# A Minibinder for the CC_3452 Family Protein, Trial by Trial

The target is a CC_3452 family protein from Sphingomonas; the sequence shown may be one domain of it.

Target sequence: MTRFLFVAAASLFATPALASSYSATLGTTSTTPRIMGKDIAWSCDAGRCTGKTETSRPVVLCQDLARRAGTVARFLVDGRPLDSERLGQCNAVAKGARAPLASAN

Starting minibinder: MEELKRRYLEFLKATDGASAAQVEEALDAFEREARRELRRMLAESGEPDSEVRERFLDGVREIVEPALNNMPPSPSQEHFLIGAFFRAQRLAQ

This is the structural model for those sequences.
């Protein structure tokens, strides 16, 4: 009677984690140079912010930046812009988005 | 949050010119202090836990961002500052 004991060796290979590059053009050129966002550290100069993160939720990253720095005129994910619908979702939470509607009558 | 801010400033001073290993030690120590502070805030608050966690992370951001923006940190201090914020963010999840 032959017994075959197969011990499954667990592979300890870490799955590769790929960071995406994000770039934003803000509606203002006046921000602090460093903004700590959700899962991303932004570096900003003259209204252009860049950062890298493994997070794959572009609209959430855009919204967090917009909440802190105001309107985002353009938001790139690895060089590809968000479409107008997603950019609109981003800017709905922009700093000052709830600014007085009274001025708009 | 006053005690965490005072401890944080001590770590910031200690990480000037530090090796990567020394920065990681400082980050581990910061995380222990930050976890203790979060537990205290959760235990003392009548607010929903999610609101307490958000307030905690905002407090850490208010400590970290001025240091990054107002006095340029050395590379090892920057490593600590960014790492400390992300350690706090993981605690607050």

Every structure and every outcome below is computed: these are predicted changes in binding, and none has been measured.

## Helix 1 and the contact with R34

Q: Y8 sits on the binder's helix 1 and has no steady contact with the target. The first trial makes the mutation Y8->L in the starting design, trading an aromatic side chain for a smaller aliphatic one. What happens to predicted binding?

A: The mutation is predicted to be deleterious, so the starting design remains the best design so far. L8 has no steady target contact either, so the contacts do not explain the result.

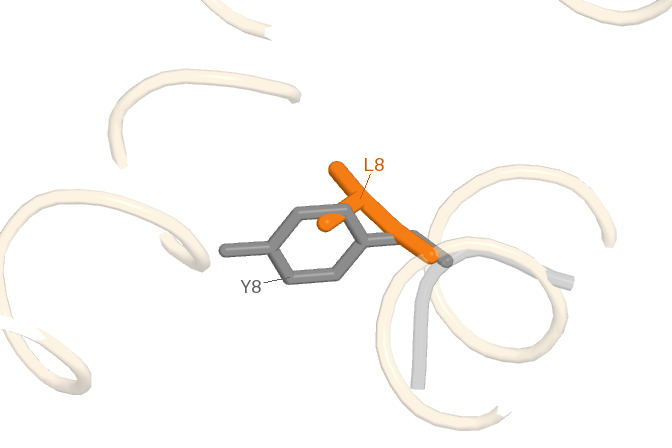
Close-up of Y8->L, with the old side chain gray and the new one orange; no target residue (blue) is close enough to be drawn. Dashes in these pictures mark polar contacts in a single prediction; some don't hold up in repeat predictions, and the text doesn't count them.

Q: E78, on binder helix 4, forms a salt bridge with target R34, a strand residue. The next trial, again from the starting design, is E78->Q, which keeps a similar size and shape but removes the negative charge. Is a neutral partner enough for R34?

A: Computed binding goes down, and E78 stays. Q78 still hydrogen-bonds to R34, and F86 of the binder even gains packing on target A41. The likely reason is the lost charge: a neutral amide should attract a positive arginine less than a carboxylate does.

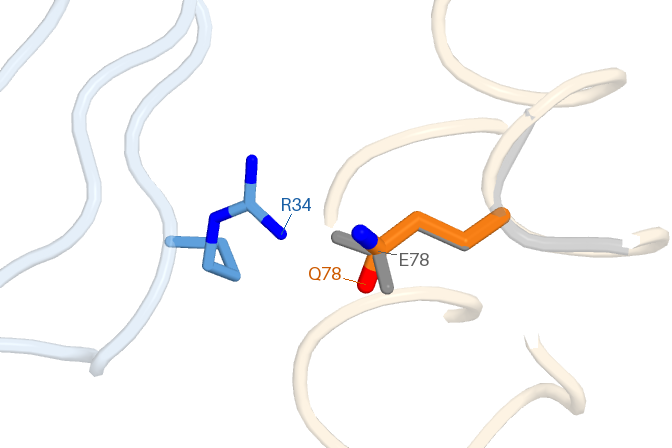
Close-up of E78->Q beside target R34.

## Helices 3 and 4 around M36

Q: R61, on binder helix 3, hydrogen-bonds through its side chain to the backbone of target M36. It also lies close to target R68, which carries the same positive charge. The mutation R61->W removes that like charge and brings in a large aromatic ring. Does the exchange pay?

A: It is predicted to be strongly harmful, and the starting design is kept. The model no longer places the complex with confidence, so no new contacts can be read. Tryptophan is bulky and mostly apolar, and probably cannot replace arginine's polar contact with M36; relief from the like charge does not appear to make up for that.

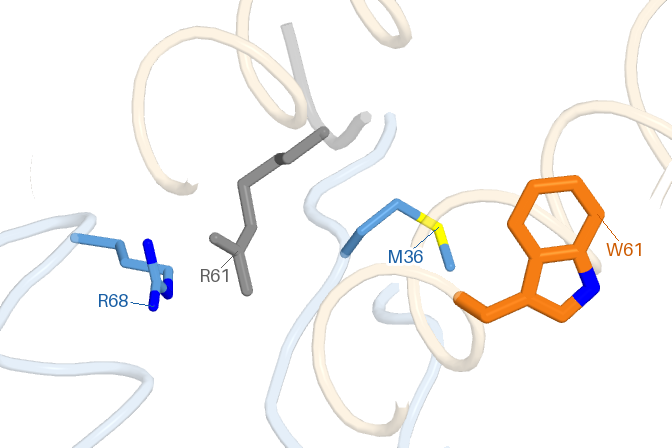
Close-up of R61->W with target residues M36 and R68.

Q: F85, on binder helix 4, packs on target M36. F85->L keeps the side chain apolar but makes it smaller and removes the ring. Is any greasy residue good enough here?

A: The modelled interaction gets much weaker, so F85 remains. No trustworthy arrangement of the two chains emerges for L85. Leucine offers less surface to M36, which may leave this contact underfilled.

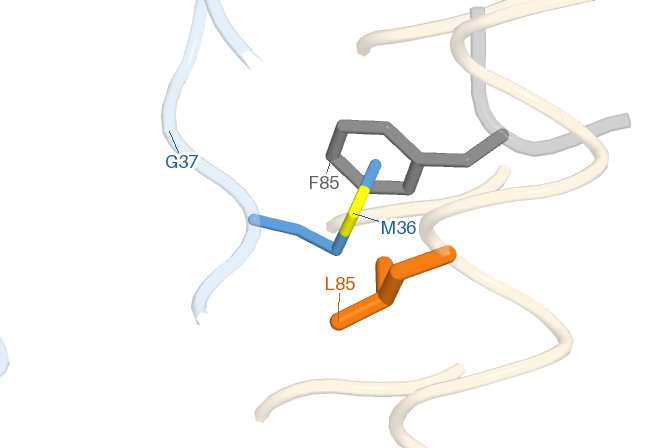
Close-up of F85->L with target residues M36 and G37.

Q: I82, also on helix 4, packs on target M36 and A41. The trial I82->Q puts a polar amide where an apolar side chain had been, still in the starting design. How does this spot take polarity?

A: Badly: the mutation is predicted to be highly deleterious, and I82 is retained. The placement of the complex becomes uncertain, leaving no contacts to compare. A likely cause is that glutamine's polar end gains little from the apolar side chains of M36 and A41.

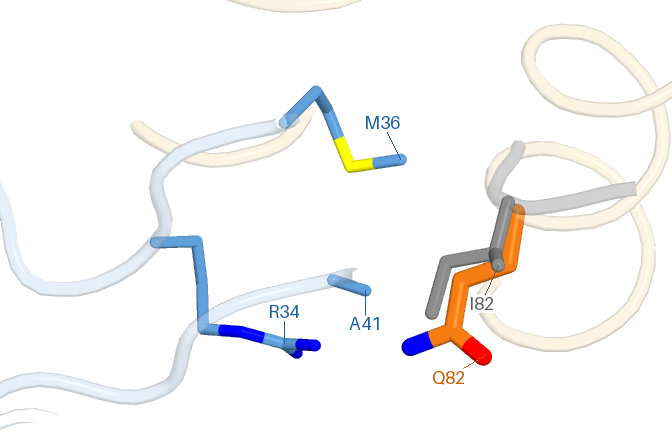
Close-up of I82->Q with target residues R34, M36 and A41.

Q: N69, on helix 3, packs on target T32, P33 and R34, and its side chain hydrogen-bonds to the backbone of R34. N69->F would give more apolar surface but no side-chain hydrogen bond. Which matters more?

A: Computed binding falls sharply, and the starting design stands. The model cannot settle on a pose for F69. The larger phenylalanine cannot make asparagine's hydrogen bond to R34, and that loss, its bulk, or both may be to blame.

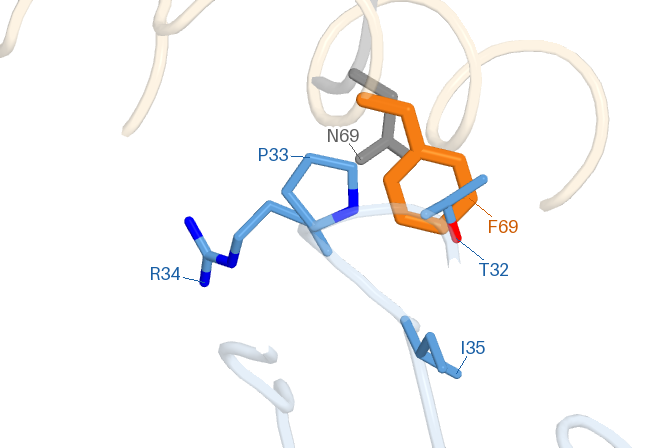
Close-up of N69->F with target residues T32, P33, R34 and I35.

Q: Back at E78, the salt-bridge partner of target R34, the mutation is now E78->T, a shorter, uncharged side chain with a hydroxyl. Can it hold on to the arginine?

A: This one is predicted to be severely harmful, so E78 stays in place. T78 makes only a marginal contact with R34, and elsewhere F86 loses its packing on M36. Threonine is probably too short to replace glutamate, and it has no charge to offer.

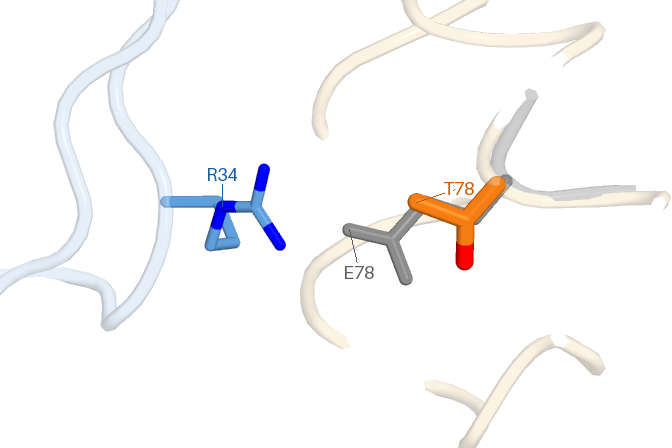
Close-up of E78->T beside target R34.

Q: F86, on helix 4, packs on target M36, D39 and I40, spanning strand and loop. F86->L keeps it apolar but gives up the aromatic ring. What does the ring contribute?

A: A great deal, it seems: the modelled interaction gets far weaker, and F86 is kept. The predicted complex is no longer well defined. The smaller leucine may not cover three target residues as phenylalanine does.

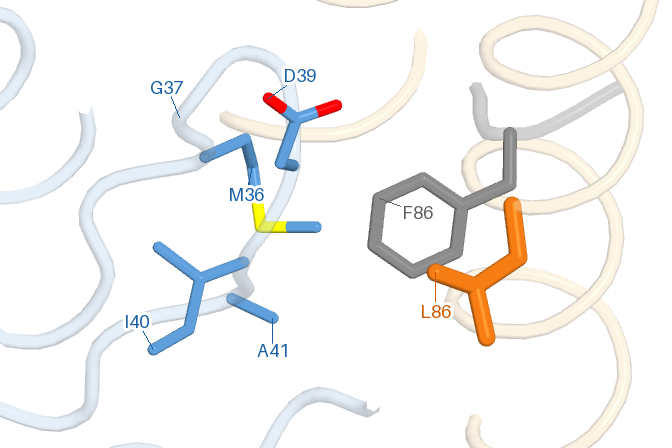
Close-up of F86->L with target residues M36, G37, D39, I40 and A41.

## Helices 3 and 4, in and out of contact

Q: P66 lies on helix 3, between contact residues E65 and L68, yet has no steady contact with the target itself. P66->D replaces a rigid, apolar residue with a negatively charged one in the starting design. Does a residue that touches nothing matter?

A: The mutation is predicted to be beneficial, and P66->D is carried forward as part of the best design so far. D66 makes no steady target contact, so the interface does not account for the gain. Proline fits poorly inside helices, so a better-behaved helix 3 is one possible reason.

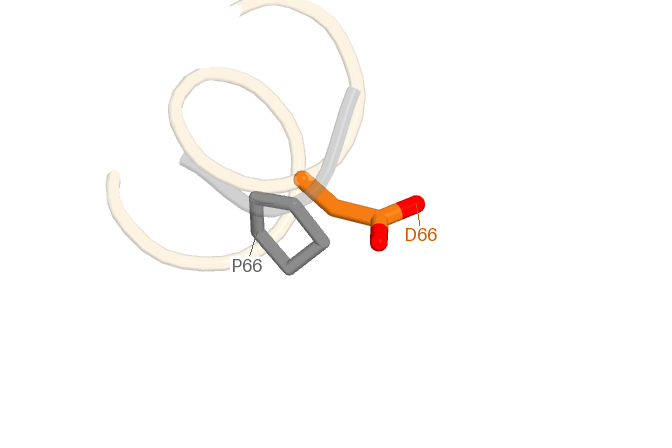
Close-up of P66->D; no target residue is close enough to be drawn.

Q: With D66 now in place, the next trial is E78->V. E78 still bridges to target R34; valine is apolar and branched, with neither charge nor hydrogen-bonding group. Could R34 accept a purely apolar neighbor?

A: Predicted binding drops steeply, and the design with D66 is unchanged. V78 has only a slight contact with R34. As with the other replacements at this position, the missing negative charge is the likely cost.

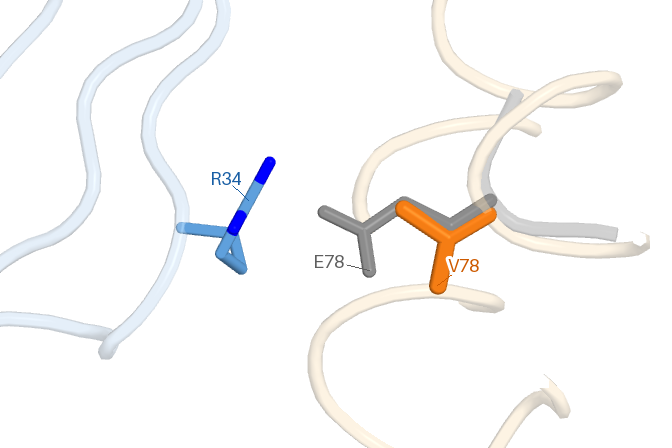
Close-up of E78->V beside target R34.

Q: E65, on helix 3, both packs on target M36 and hydrogen-bonds through its side chain to the M36 backbone. E65->F, made in the D66 design, favors the packing and gives up the hydrogen bond. Is M36 better served by a ring?

A: The trial is predicted to be strongly deleterious, and E65 remains. The modelled complex loses its confident placement. Phenylalanine has no polar group to reach the M36 backbone, which is probably part of the problem.

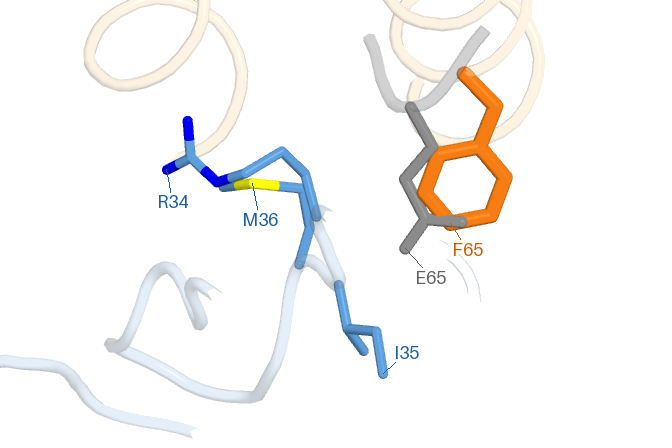
Close-up of E65->F with target residues R34, I35 and M36.

Q: F86 packs on target M36, D39 and I40. F86->Y, again in the D66 design, keeps the ring and adds one hydroxyl. What does that small polar addition do?

A: Computed binding goes down by a large margin, so F86 stays. This is surprising on contacts alone: Y86 keeps all three packing partners and gains hydrogen bonds to the backbone of I40 and A41. The pose shifts, however, and accommodating the extra polar group may cost more than the new bonds return.

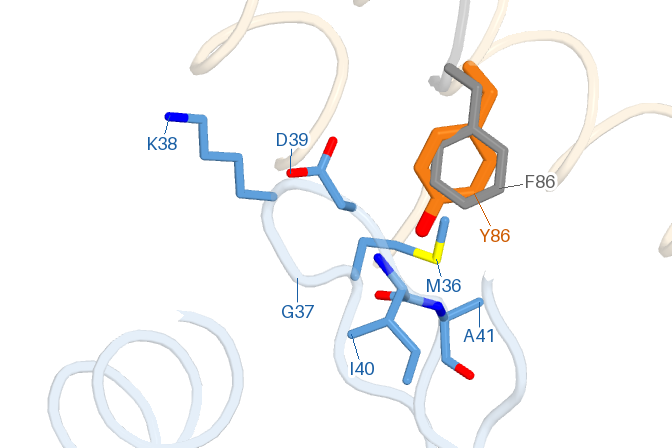
Close-up of F86->Y with target residues M36, G37, K38, D39, I40 and A41.

Q: L68, on helix 3, packs on target R34 and M36. L68->Y brings a larger, aromatic side chain with a hydroxyl into the D66 design. Is there room for it?

A: Apparently not: the mutation is predicted to be very harmful, and L68 is retained. No reliable pose is found for Y68. The added bulk is a plausible cause.

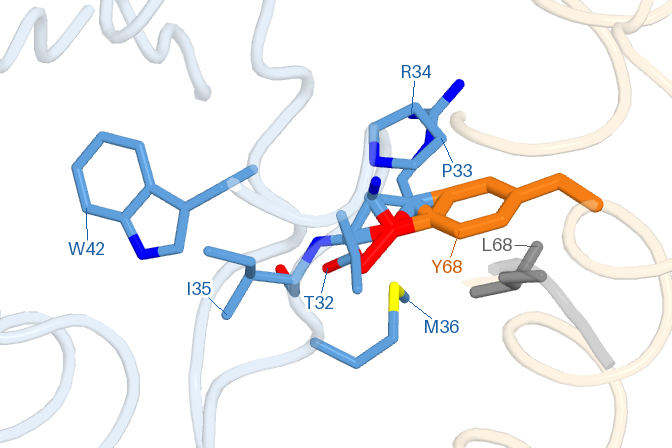
Close-up of L68->Y with target residues T32, P33, R34, I35, M36 and W42.

## Helix 1 and helix 3 together

Q: Y8->L returns, this time in the design that carries D66. Y8 still has no steady target contact. Does the new background change the answer?

A: Here it is predicted to be helpful, and Y8->L joins P66->D in the best design so far. L8 still makes no steady contact with the target. The same mutation was unfavorable in the starting design, so its effect seems to depend on its surroundings within the binder, though the contacts do not show how.

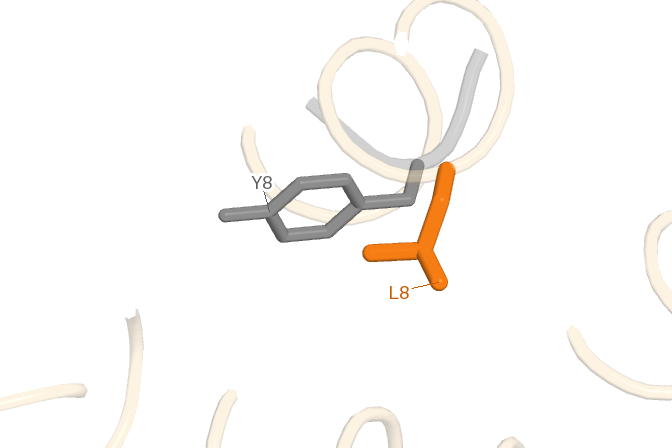
Close-up of Y8->L in the design with D66; no target residue is close enough to be drawn.

Q: E65 packs on target M36 and hydrogen-bonds to its backbone. E65->Q, in the design with L8 and D66, removes the charge while keeping nearly the same size and the ability to hydrogen-bond. Is the charge dispensable?

A: The prediction says no: the modelled interaction becomes much weaker, and E65 stays. The pose is too uncertain to show what Q65 would touch. Since size hardly changes, the lost negative charge is the natural suspect.

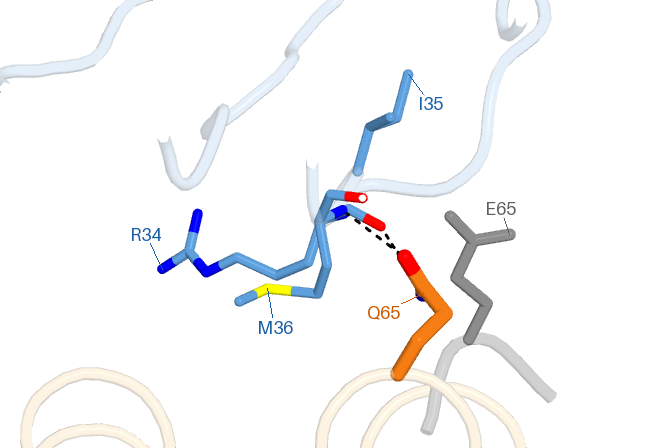
Close-up of E65->Q with target residues R34, I35 and M36.

Q: K13, on helix 1, has no steady target contact. K13->E reverses its charge in the design with L8 and D66. Does a charge flip away from the interface register?

A: It is predicted to be neutral, and K13 is kept. E13 has no steady target contact either, which fits the lack of any clear change.

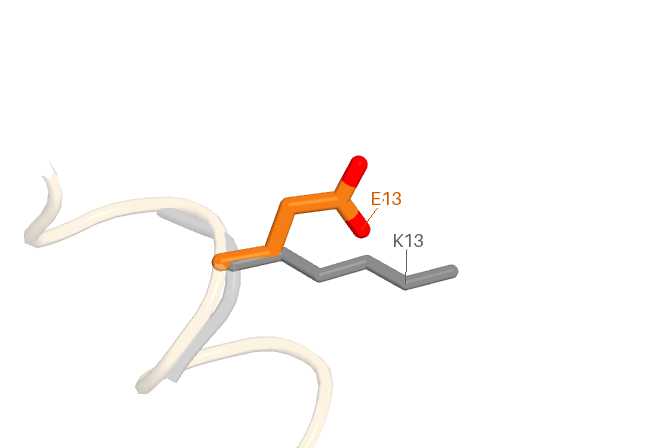
Close-up of K13->E; no target residue is close enough to be drawn.

Q: L68->Y is tried again, now with both L8 and D66 present. L68 packs on target R34 and M36 as before. Does the changed background make tyrosine acceptable?

A: No; it is again predicted to be strongly deleterious, and L68 remains. The model still finds no dependable placement. Tyrosine's greater size and its polar hydroxyl remain the likely obstacles.

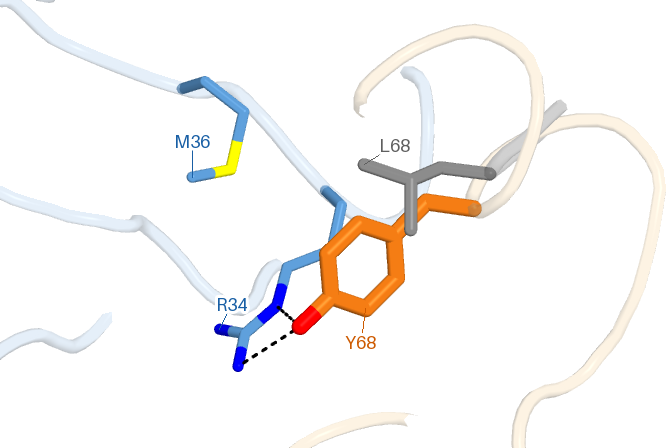
Close-up of L68->Y in the design with L8 and D66, with target residues R34 and M36.

Q: E65->F also gets a second trial, in the design with L8 and D66. E65 still pairs packing on target M36 with a hydrogen bond to its backbone. Is the earlier answer repeated?

A: It is: computed binding again falls heavily, and E65 is kept. Confidence in the pose is lost once more. Phenylalanine lacks both the charge and the hydrogen-bonding ability of glutamate, consistent with a need for a polar group here.

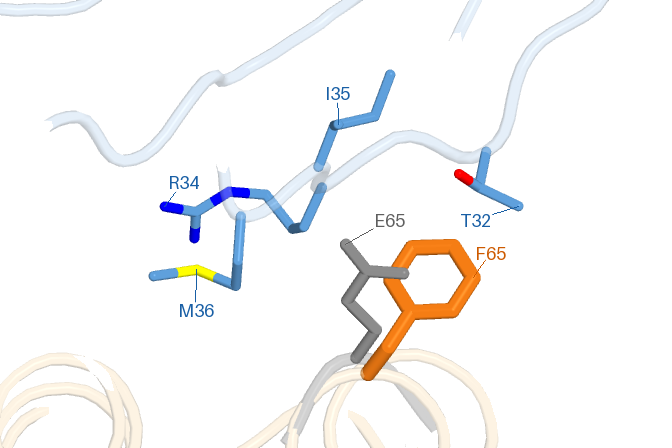
Close-up of E65->F in the design with L8 and D66, with target residues T32, R34, I35 and M36.

Q: N69 packs on target T32, P33 and R34 and hydrogen-bonds to the R34 backbone. N69->E, in the same design, is polar but longer, and brings a negative charge near a positive arginine. Does that charge help?

A: The mutation is predicted to be severely harmful, and N69 stays. E69 yields no confident arrangement. Like phenylalanine, glutamate is larger than asparagine, so limited space may be the shared difficulty.

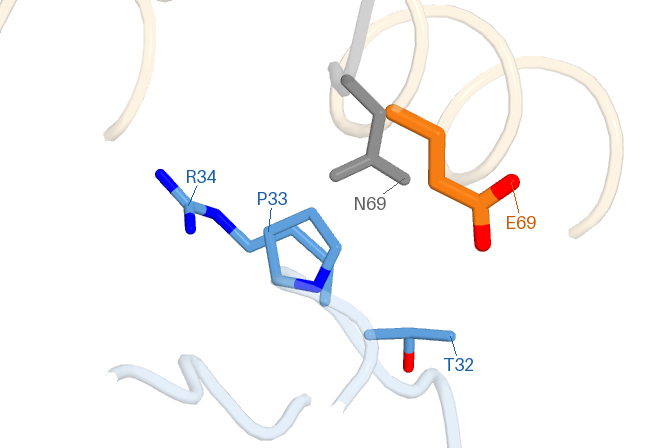
Close-up of N69->E with target residues T32, P33 and R34.

## The final design

The overall best design carries two mutations, P66->D and Y8->L, and is predicted to bind far better than the starting design. Its modelled interface is confident and nearly the same as at the start; the one added contact is R61 packing on target R68. Neither mutated residue touches the target steadily, so the contacts leave most of the predicted gain unexplained.

Final design: MEELKRRLLEFLKATDGASAAQVEEALDAFEREARRELRRMLAESGEPDSEVRERFLDGVREIVEDALNNMPPSPSQEHFLIGAFFRAQRLAQ

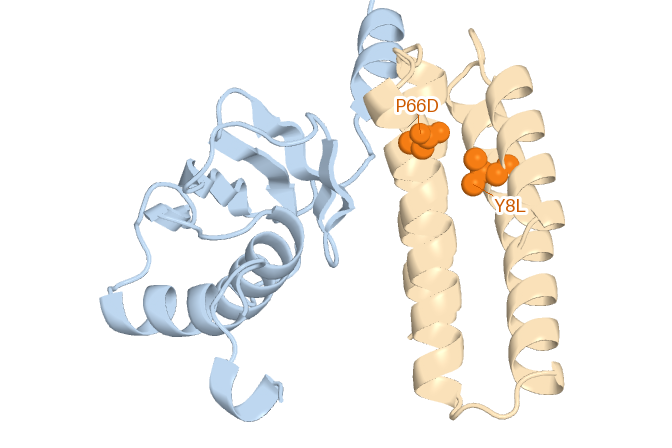
The whole final complex, target pale blue and binder pale orange, with the side chains that differ from the start as orange spheres.

## What this target wants from a binder

The predictions favor a binder that surrounds target M36 with apolar side chains and holds the nearby backbone with polar ones. On helix 4, they favor phenylalanine at 85 and 86, where leucine fares far worse, and at 86 even tyrosine does. Isoleucine suits 82, where a polar glutamine is disfavored. On helix 3, leucine is preferred to tyrosine at 68.

The polar positions look equally demanding. Position 78 favors glutamate opposite R34: glutamine, which keeps a hydrogen bond, loses less than threonine or valine. Position 65 also favors glutamate, with both glutamine and phenylalanine disfavored. Position 69 favors compact asparagine over phenylalanine or glutamate, and position 61 favors arginine over tryptophan, despite the like charge of R68. Q89, which contacts D39 by packing and hydrogen bonds, is never varied, so its importance remains untested.

What to avoid, then, is extra bulk at 68 and 69, lost charge at 65 and 78, and smaller or more polar replacements in the apolar cluster. Away from the contacts, aspartate is favored over proline at 66, while leucine at 8 is favored only once D66 is present. Such positions are worth testing, and worth retesting when the background changes.